The target is a muconolactone isomerase domain-containing protein from Actinomycetes.

Target sequence: MSPTRNTAATPTFMVFATLRDDTDFAEFAALREDEQKQLEVLRSEGRIGAHYVSPARRATFLEIVADDEAQVAETLATLPFARFFDADVYPTTPPDPAEVAHRARS

Starting nanobody, numbered sequentially along the chain: EVQLVESGGGLVQPGGSLTLSCAASGFTLSDKILAWYRQAPGKKRELVAGVSPDGTTRYMDSVKGRFTISRDNAKNSVYLQMNSLRAEDTAVYYCAALRFYVSYKLYWGQGTLVTVSS

Here is the predicted structure of the unmutated complex.
Amino acid sequence: MSPTRNTAATPTFMVFATLRDDTDFAEFAALREDEQKQLEVLRSEGRIGAHYVSPARRATFLEIVADDEAQVAETLATLPFARFFDADVYPTTPPDPAEVAHRARS
Amino acid sequence: EVQLVESGGGLVQPGGSLTLSCAASGFTLSDKILAWYRQAPGKKRELVAGVSPDGTTRYMDSVKGRFTISRDNAKNSVYLQMNSLRAEDTAVYYCAALRFYVSYKLYWGQGTLVTVSS
């Protein structure tokens, strides 16, 4: 069996996080540079993917590449902003590569 | 040139009302989380009320039912209606705006004094 034939997709999770109502804006904003630096570290290590923000709902969506939810929790714990958010974690299924390639040709 | 400017503070008797206003210049409030903070002499600053871009509001317990925060995106402004004022409401009131994405930039006003006294 060729070791390069099947690189099964590493599991992904979408984290939906909402800013806690009791968040002190000054404490939160003071950590923004540290948060950005940690996100860059995680991205360079291939541990996060898509990152979307919904300012209207005080919410963020962060795709995490991890083996399981325990690793998701470990990754989230490294983020300076973690204590300001309530997070829900959803396992995700990436799009079928064949379907994506077919749409691109169309 | 970026500013938040509060107004509407003053002296008022217990039980009275005031409306605080805060207007932004040089940037837009519509996508910001807006808040009023207050600080009495010798005390820590405390969050009084907040409103998110979708209109969801939050209040500290001691002001619920007496204070109302509102935003007017067309006037690039946020307001605090304060009713049934008490002596413990005496403080300098600050408006704040938090850009809730990428940069998470925080804007503060200079403050307006509210004095509740007989």

All structures and binding effects here are computed predictions, and experiments could show otherwise.

## Round 1: L98M

The binder's Leu98, in CDR3, rests against target Phe25 and Phe28. As a result of L98M, predicted affinity falls sharply, and the starting design stays in place. The variant cannot be placed reliably on the target. Methionine is also hydrophobic, so the likely issue is shape: a branched leucine may fit these two rings better than a longer, more flexible chain.

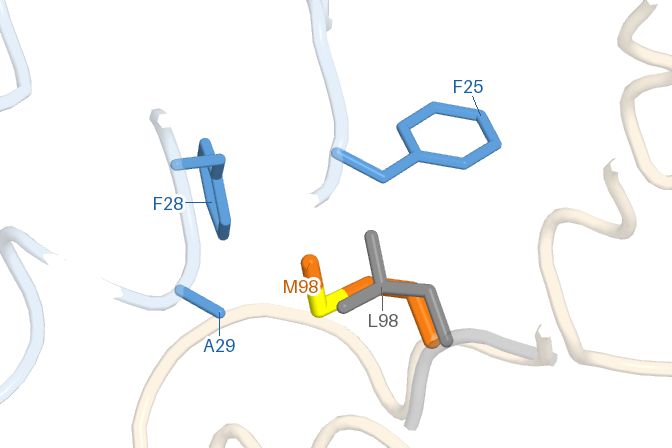
L98M beside target Phe25, Phe28 and Ala29, with the old side chain in gray, the new one in orange and target residues in blue. Throughout, dashed lines are the polar contacts of just the one model drawn; a bond that most other predictions lack is treated as absent in the text.

## Round 2: T56G

The binder's Thr56, in CDR2, has no consistent contact with the target. T56G is expected to weaken binding greatly and is dropped. No dependable bound structure emerges, and direct contacts do not explain the loss. Glycine may loosen a loop whose other residues do reach the target.

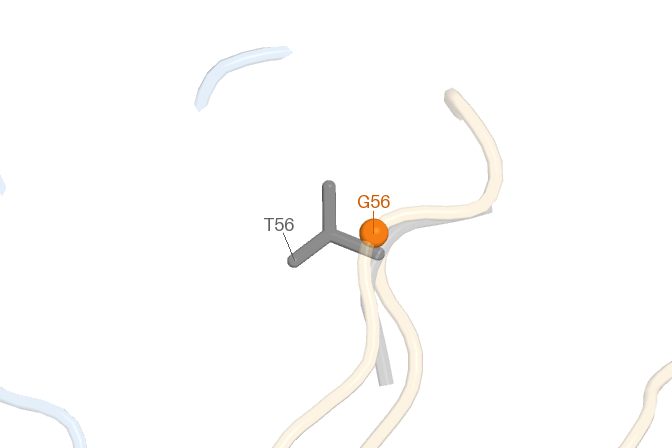
T56G, with no target residue near enough to be drawn.

## Round 3: F100Y + Y104V

In the binder's CDR3, Phe100 sits among target Leu19, Phe28, Val53, Pro55, Arg58, Ala59 and Phe85, while Tyr104 lies against target Phe28, Arg32 and Phe81. In the computational screen, F100Y + Y104V is predicted to weaken binding, and neither mutation is kept. The binding geometry becomes uncertain. One mutation adds a hydroxyl in largely nonpolar surroundings and the other removes a ring, but this round cannot separate their effects.

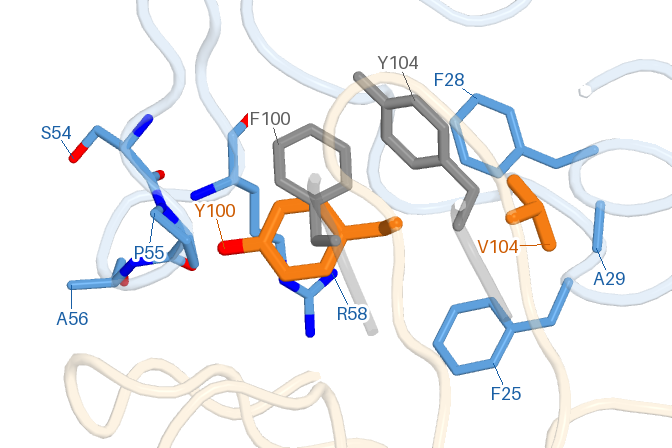
F100Y + Y104V overlaid on the earlier design's pose, near target Phe25, Phe28, Pro55 and Arg58.

## Round 4: Y104S

Here the binder's Tyr104, which covers target Phe28, Arg32 and Phe81, changes alone. As far as predicted binding goes, Y104S is highly detrimental, so tyrosine stays. The model finds no convincing placement for the variant. A small, polar serine probably cannot cover two phenyl rings and the aliphatic stem of an arginine.

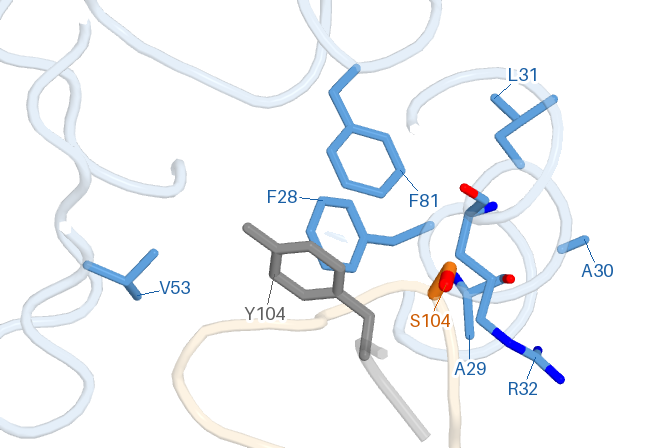
Y104S superimposed on the earlier design's pose, with target Phe28, Arg32 and Phe81.

## Round 5: F100L

The binder's Phe100 occupies the mostly hydrophobic pocket that includes target Leu19, Phe28, Val53 and Phe85. Set against the best design so far, F100L is predicted to underperform by a wide margin and is discarded. Its contacts cannot be assigned with confidence. Leucine keeps the nonpolar character, which suggests that the pocket also needs the size or flatness of a ring.

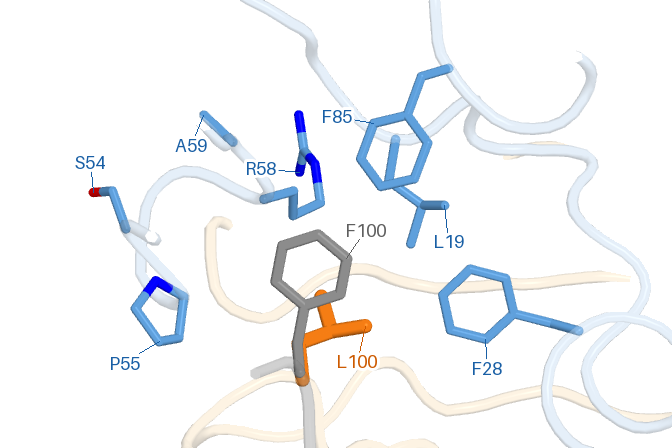
F100L among target Leu19, Phe28, Pro55 and Phe85.

## Round 6: F100Y

This mutation adds a hydroxyl to the same binder ring, next to target Leu19, Phe28 and Phe85. As a result of F100Y, computed affinity drops steeply, and phenylalanine is retained. No well-defined complex is predicted. Aromaticity alone seems insufficient: the hydroxyl may lack room or a hydrogen-bond partner. The loss is milder when Y104V accompanies it in round 3, but neither structure is reliable enough to say why.

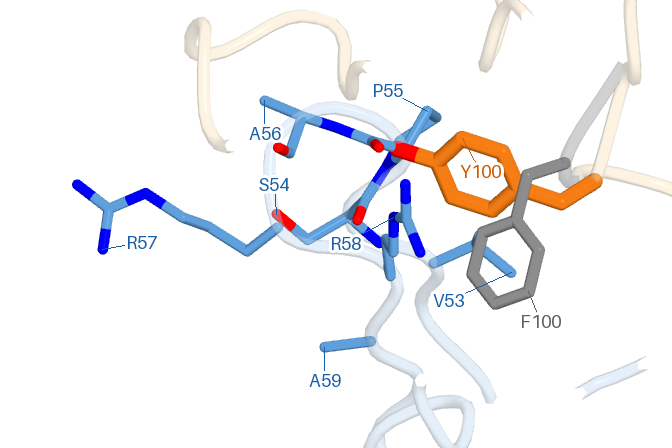
F100Y laid onto the earlier design's pose, beside target Val53, Pro55, Arg58 and Ala59.

## Round 7: S103W + L106Y

In the binder's CDR3, Ser103 hydrogen-bonds through its backbone to target Arg32, and Leu106 touches target Phe25, Ala26 and Ala29. S103W + L106Y is expected to weaken binding severely and is not carried forward. The variant has no trustworthy docked arrangement. Both side chains grow, and either could crowd the target's helix, though neither can be blamed individually.

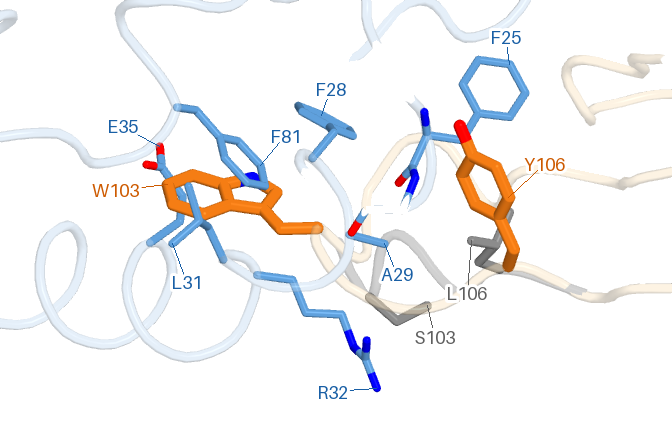
S103W + L106Y overlaid on the earlier design's pose, with target Phe25, Ala26, Ala29 and Arg32.

## Round 8: I33L

The binder's Ile33, in CDR1, contacts target Phe25 and Arg58. In the screen, I33L is predicted to strengthen binding, and the variant becomes the best design so far. Leu33 touches the same two residues, while the binder's own Arg58 loses contact with target Asp22. These contacts do not account for the gain. Moving the side chain's branch one carbon outward may let the same nonpolar volume fit more comfortably.

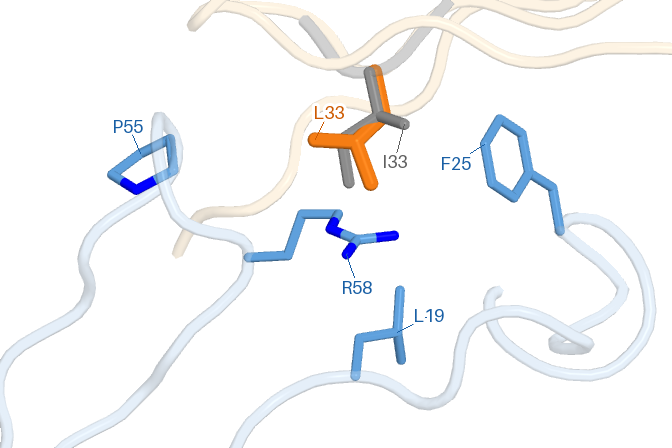
I33L with target Leu19, Phe25, Pro55 and Arg58.

## Round 9: D54Q + A96Y

The binder's Asp54, in CDR2, touches target Ala56 and forms a salt bridge with target Arg57. Its Ala96, in CDR3, only grazes target Phe25. For modelled binding, D54Q + A96Y is strongly detrimental, so the design keeps I33L alone. The bound orientation is unresolved. Glutamine gives up the charge pairing and tyrosine may be too large beside Phe25; either or both could be responsible.

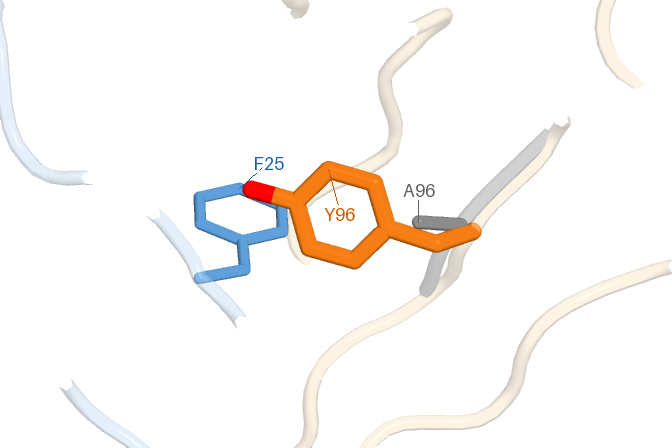
A96Y superimposed on the earlier design's pose, next to target Phe25.

## Round 10: F100L with Leu33

With Leu33 in place, the binder's Phe100 touches its earlier pocket partners and also target Thr60. Compared with the best design so far, F100L is predicted to fall far short and is rejected again. Once more there is no credible bound structure. The same result in two backgrounds supports the idea that leucine fills this pocket poorly.

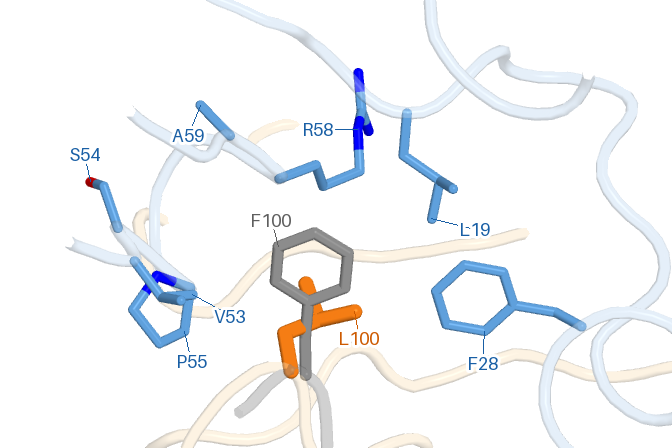
F100L surrounded by target Leu19, Phe28, Val53 and Arg58.

## Round 11: Y104I

The binder's Tyr104 still lies across target Phe28, Arg32 and Phe81. With Y104I, predicted affinity roughly holds, and the mutation is not adopted. Ile104 keeps all three partners, adds target Ala29 and makes a backbone hydrogen bond to Arg32. Meanwhile, backbone bonds from binder Val102 to target Gln36 and from binder Ser103 to Arg32 disappear, so gains and losses may cancel. Taken with the serine result, this suggests that position 104 needs hydrophobic bulk but not necessarily a ring.

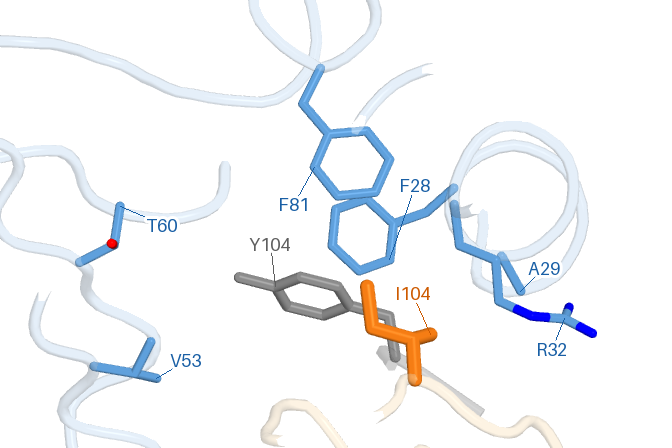
Y104I against target Phe28, Ala29, Arg32 and Phe81.

## Round 12: R58Q

The binder's Arg58, in CDR2, touches target Asp21 and hydrogen-bonds to its backbone. It also lies near the target's Arg58, another positive charge. R58Q is expected to improve binding substantially, and it joins I33L in the best design so far.

Gln58 stays against Asp21 and bonds to the backbone of target Thr23. The binder's framework residue Tyr37 gains hydrogen bonds to target Asp24 and the Ala26 backbone, and trades packing against Phe25 for Ala26. A salt bridge from binder Arg45 to target Asp24 is lost, as is a contact from binder Pro53 to target Pro55. The benefit plausibly combines relief of charge repulsion with the rearranged hydrogen bonds.

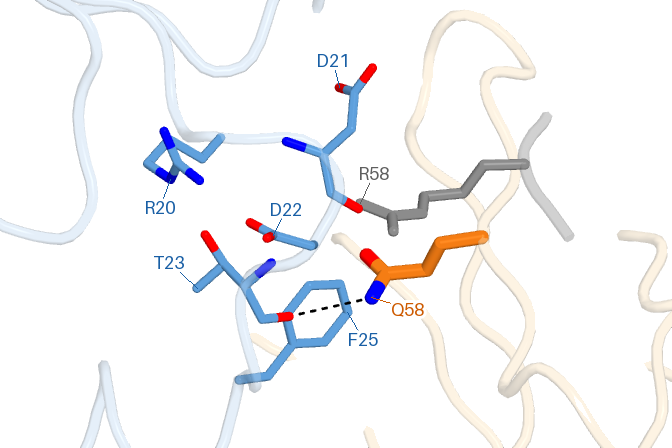
R58Q beside target Asp21, Asp22, Thr23 and Phe25.

## Round 13: Y101I

The binder's Tyr101, in CDR3, leans on target Val53. In the computational screen, Y101I is predicted to weaken binding markedly, so tyrosine remains. Ile101 only brushes target Val53 and Pro55, probably because it lacks the ring's reach. A substitution tolerated at position 104 therefore does not transfer to another site in the same loop.

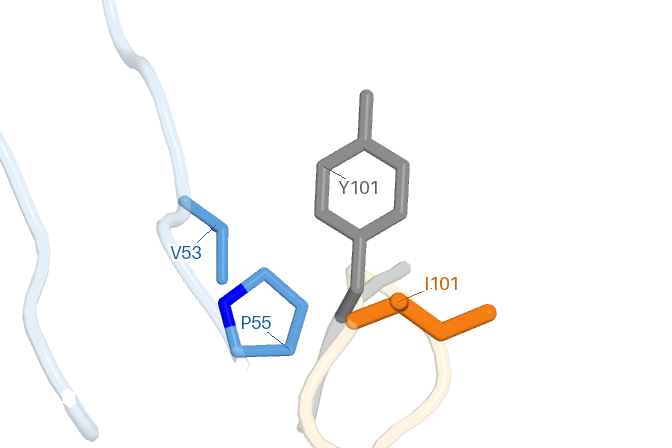
Y101I near target Val53 and Pro55.

## Round 14: Q58N + F100E

The binder's Gln58 contacts target Asp21 and the Thr23 backbone, and its Phe100 fills the pocket around target Leu19, Phe28 and Phe85. As far as computed binding goes, Q58N + F100E is very harmful, and both mutations are dropped. The model cannot settle on a complex. Burying a carboxylate among nonpolar residues is a likely cost, but the shorter reach of asparagine could also contribute.

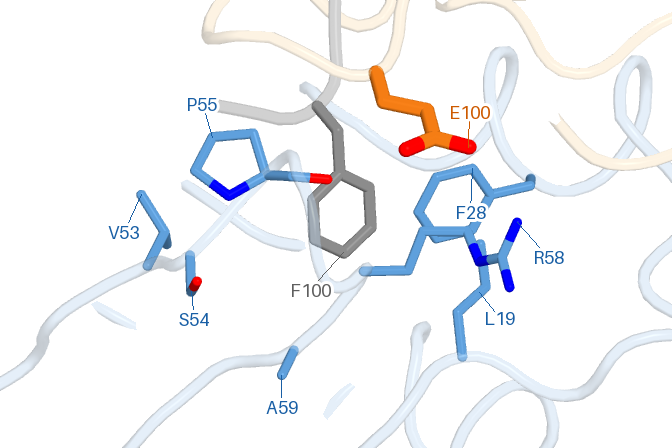
F100E among target Leu19, Phe28, Val53 and Arg58.

## Round 15: S103I + Y104K

The backbone of binder Ser103 bonds to target Arg32, which binder Tyr104 also touches, along with target Phe28 and Phe81. Against the best design so far, S103I + Y104K is predicted to underperform badly and is set aside. No reliable contacts can be read. Lysine could repel Arg32 and a branched isoleucine could strain the loop, but their shares of the loss are unknown.

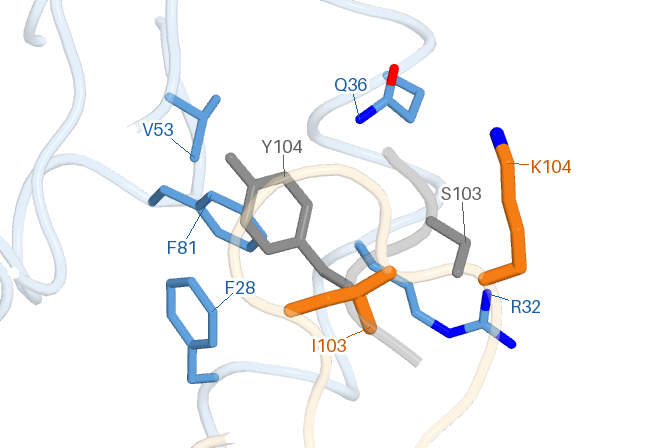
S103I + Y104K laid onto the earlier design's pose, with target Phe28, Arg32, Gln36 and Phe81.

## Round 16: Q58S

The binder's Gln58 rests on target Asp21 and reaches the backbone of target Thr23. As a result of Q58S, modelled affinity decreases, so glutamine stays. Ser58 still touches Asp21 and bonds to that residue's backbone instead. Binder Tyr37 loses its packing and hydrogen bond with target Asp24, and its bond to the Ala26 backbone. Since serine is also neutral, glutamine seems to offer more than charge removal, perhaps a length that supports this network.

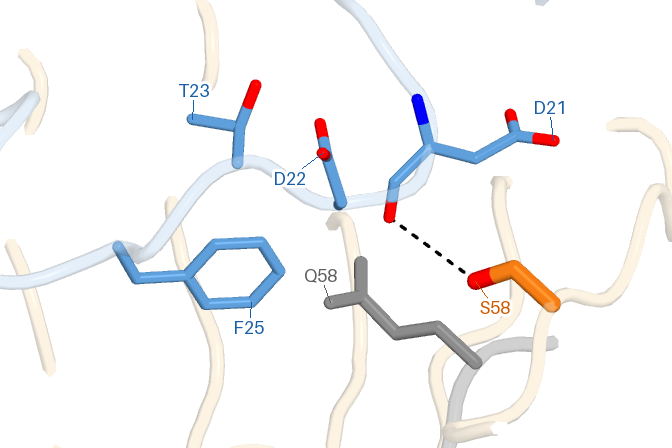
Q58S next to target Asp21, Asp22, Thr23 and Phe25.

## Round 17: S103G

The binder's Ser103 engages target Arg32 through a main-chain hydrogen bond. S103G is expected to leave binding about as it is, and serine is kept. Gly103 makes the same bond, which suggests that the serine side chain contributes little.

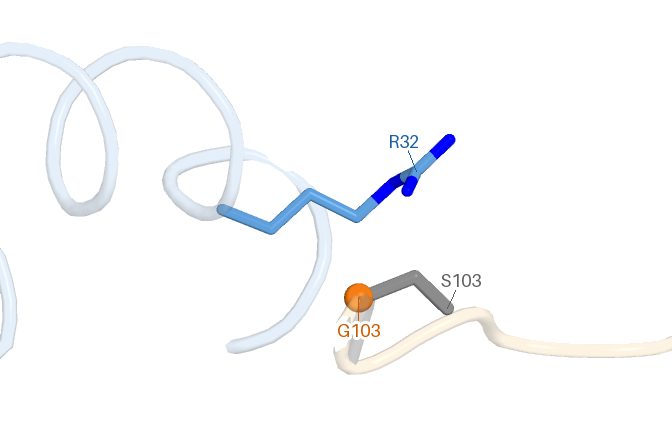
S103G beside target Arg32.

## Round 18: S52T

The binder's Ser52, in CDR2, both touches and hydrogen-bonds to target Arg58. In the screen, S52T is predicted to leave binding essentially unchanged and is not taken up. Thr52 retains the packing without the hydrogen bond. Either that bond is worth little or the added methyl group compensates for it.

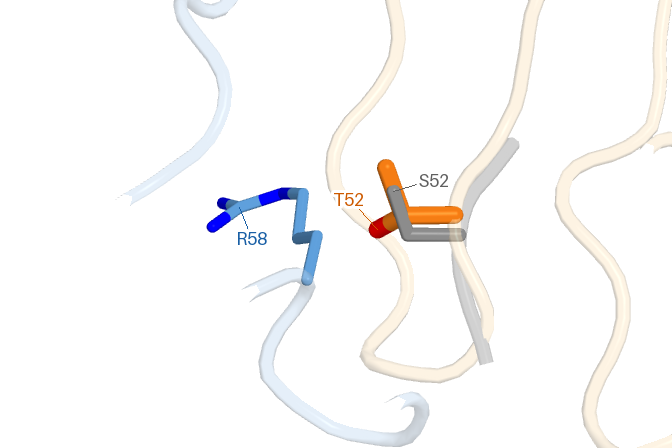
S52T next to target Arg58.

## Round 19: D31L + R99E

The binder's Asp31, in CDR1, makes only glancing contact with target Pro55, and its Arg99, in CDR3, has no persistent target partner. For predicted binding, D31L + R99E is beneficial, and both mutations are kept. Leu31 settles against target Ala56, while Glu99 likewise finds no lasting partner. The new nonpolar contact may help, and the charge reversal may act on loop shape or longer-range electrostatics. Neither is tested alone, so the gain belongs to the pair.

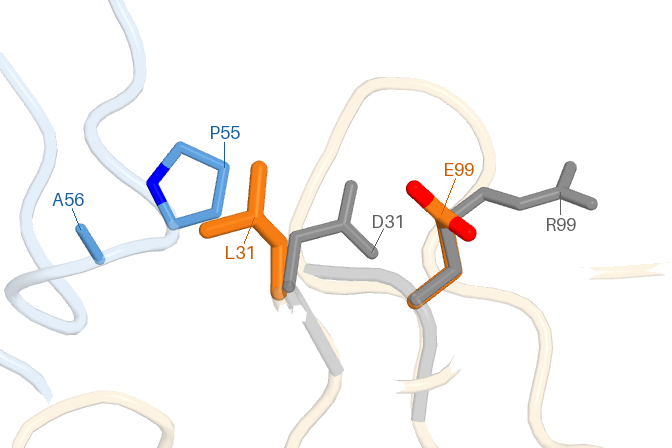
D31L + R99E with target Pro55 and Ala56.

## The best design overall

The top-ranked design carries D31L + I33L + R58Q + R99E. It is predicted to bind far better than the starting nanobody, and its interface is modelled with confidence.

Final sequence: EVQLVESGGGLVQPGGSLTLSCAASGFTLSLKLLAWYRQAPGKKRELVAGVSPDGTTQYMDSVKGRFTISRDNAKNSVYLQMNSLRAEDTAVYYCAALEFYVSYKLYWGQGTLVTVSS

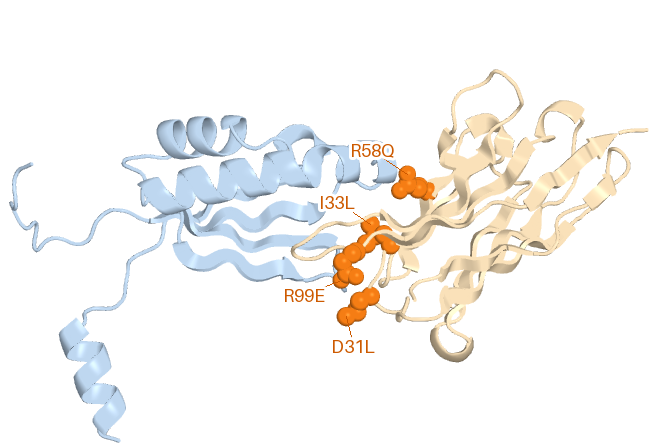
The whole final complex, with the target in pale blue, the binder in pale orange and side chains that differ from the start as orange spheres.

## What this target wants

The predictions favor a closely fitted hydrophobic core around target Phe25 and Phe28, supplied mainly by CDR3. Binder position 100 prefers phenylalanine over both leucine and tyrosine. Leucine is preferred to methionine at 98 and to isoleucine at 33. Position 101 favors tyrosine, apparently for its reach to target Val53, whereas 104 accepts tyrosine or isoleucine but not serine. The binder's Leu106 extends this core along the target's helix.

Around the core, the predictions favor a neutral glutamine at binder position 58, bonded to the target's Thr23 backbone, with framework Tyr37 engaging target Asp24 through Ala26. Binder position 103 works through its backbone and accepts serine or glycine, and 52 accepts serine or threonine. Leu31 and Glu99 are supported as a pair.

The predictions argue against reshaping the binder's Phe100, placing arginine at 58 near the target's own Arg58, or putting glycine at 56, where threonine touches target Arg58 in the final complex. Charges at 100 or 104, bulkier residues at 96, 103 or 106, and loss of the binder's Asp54 also warrant caution, although each is seen only alongside a second mutation.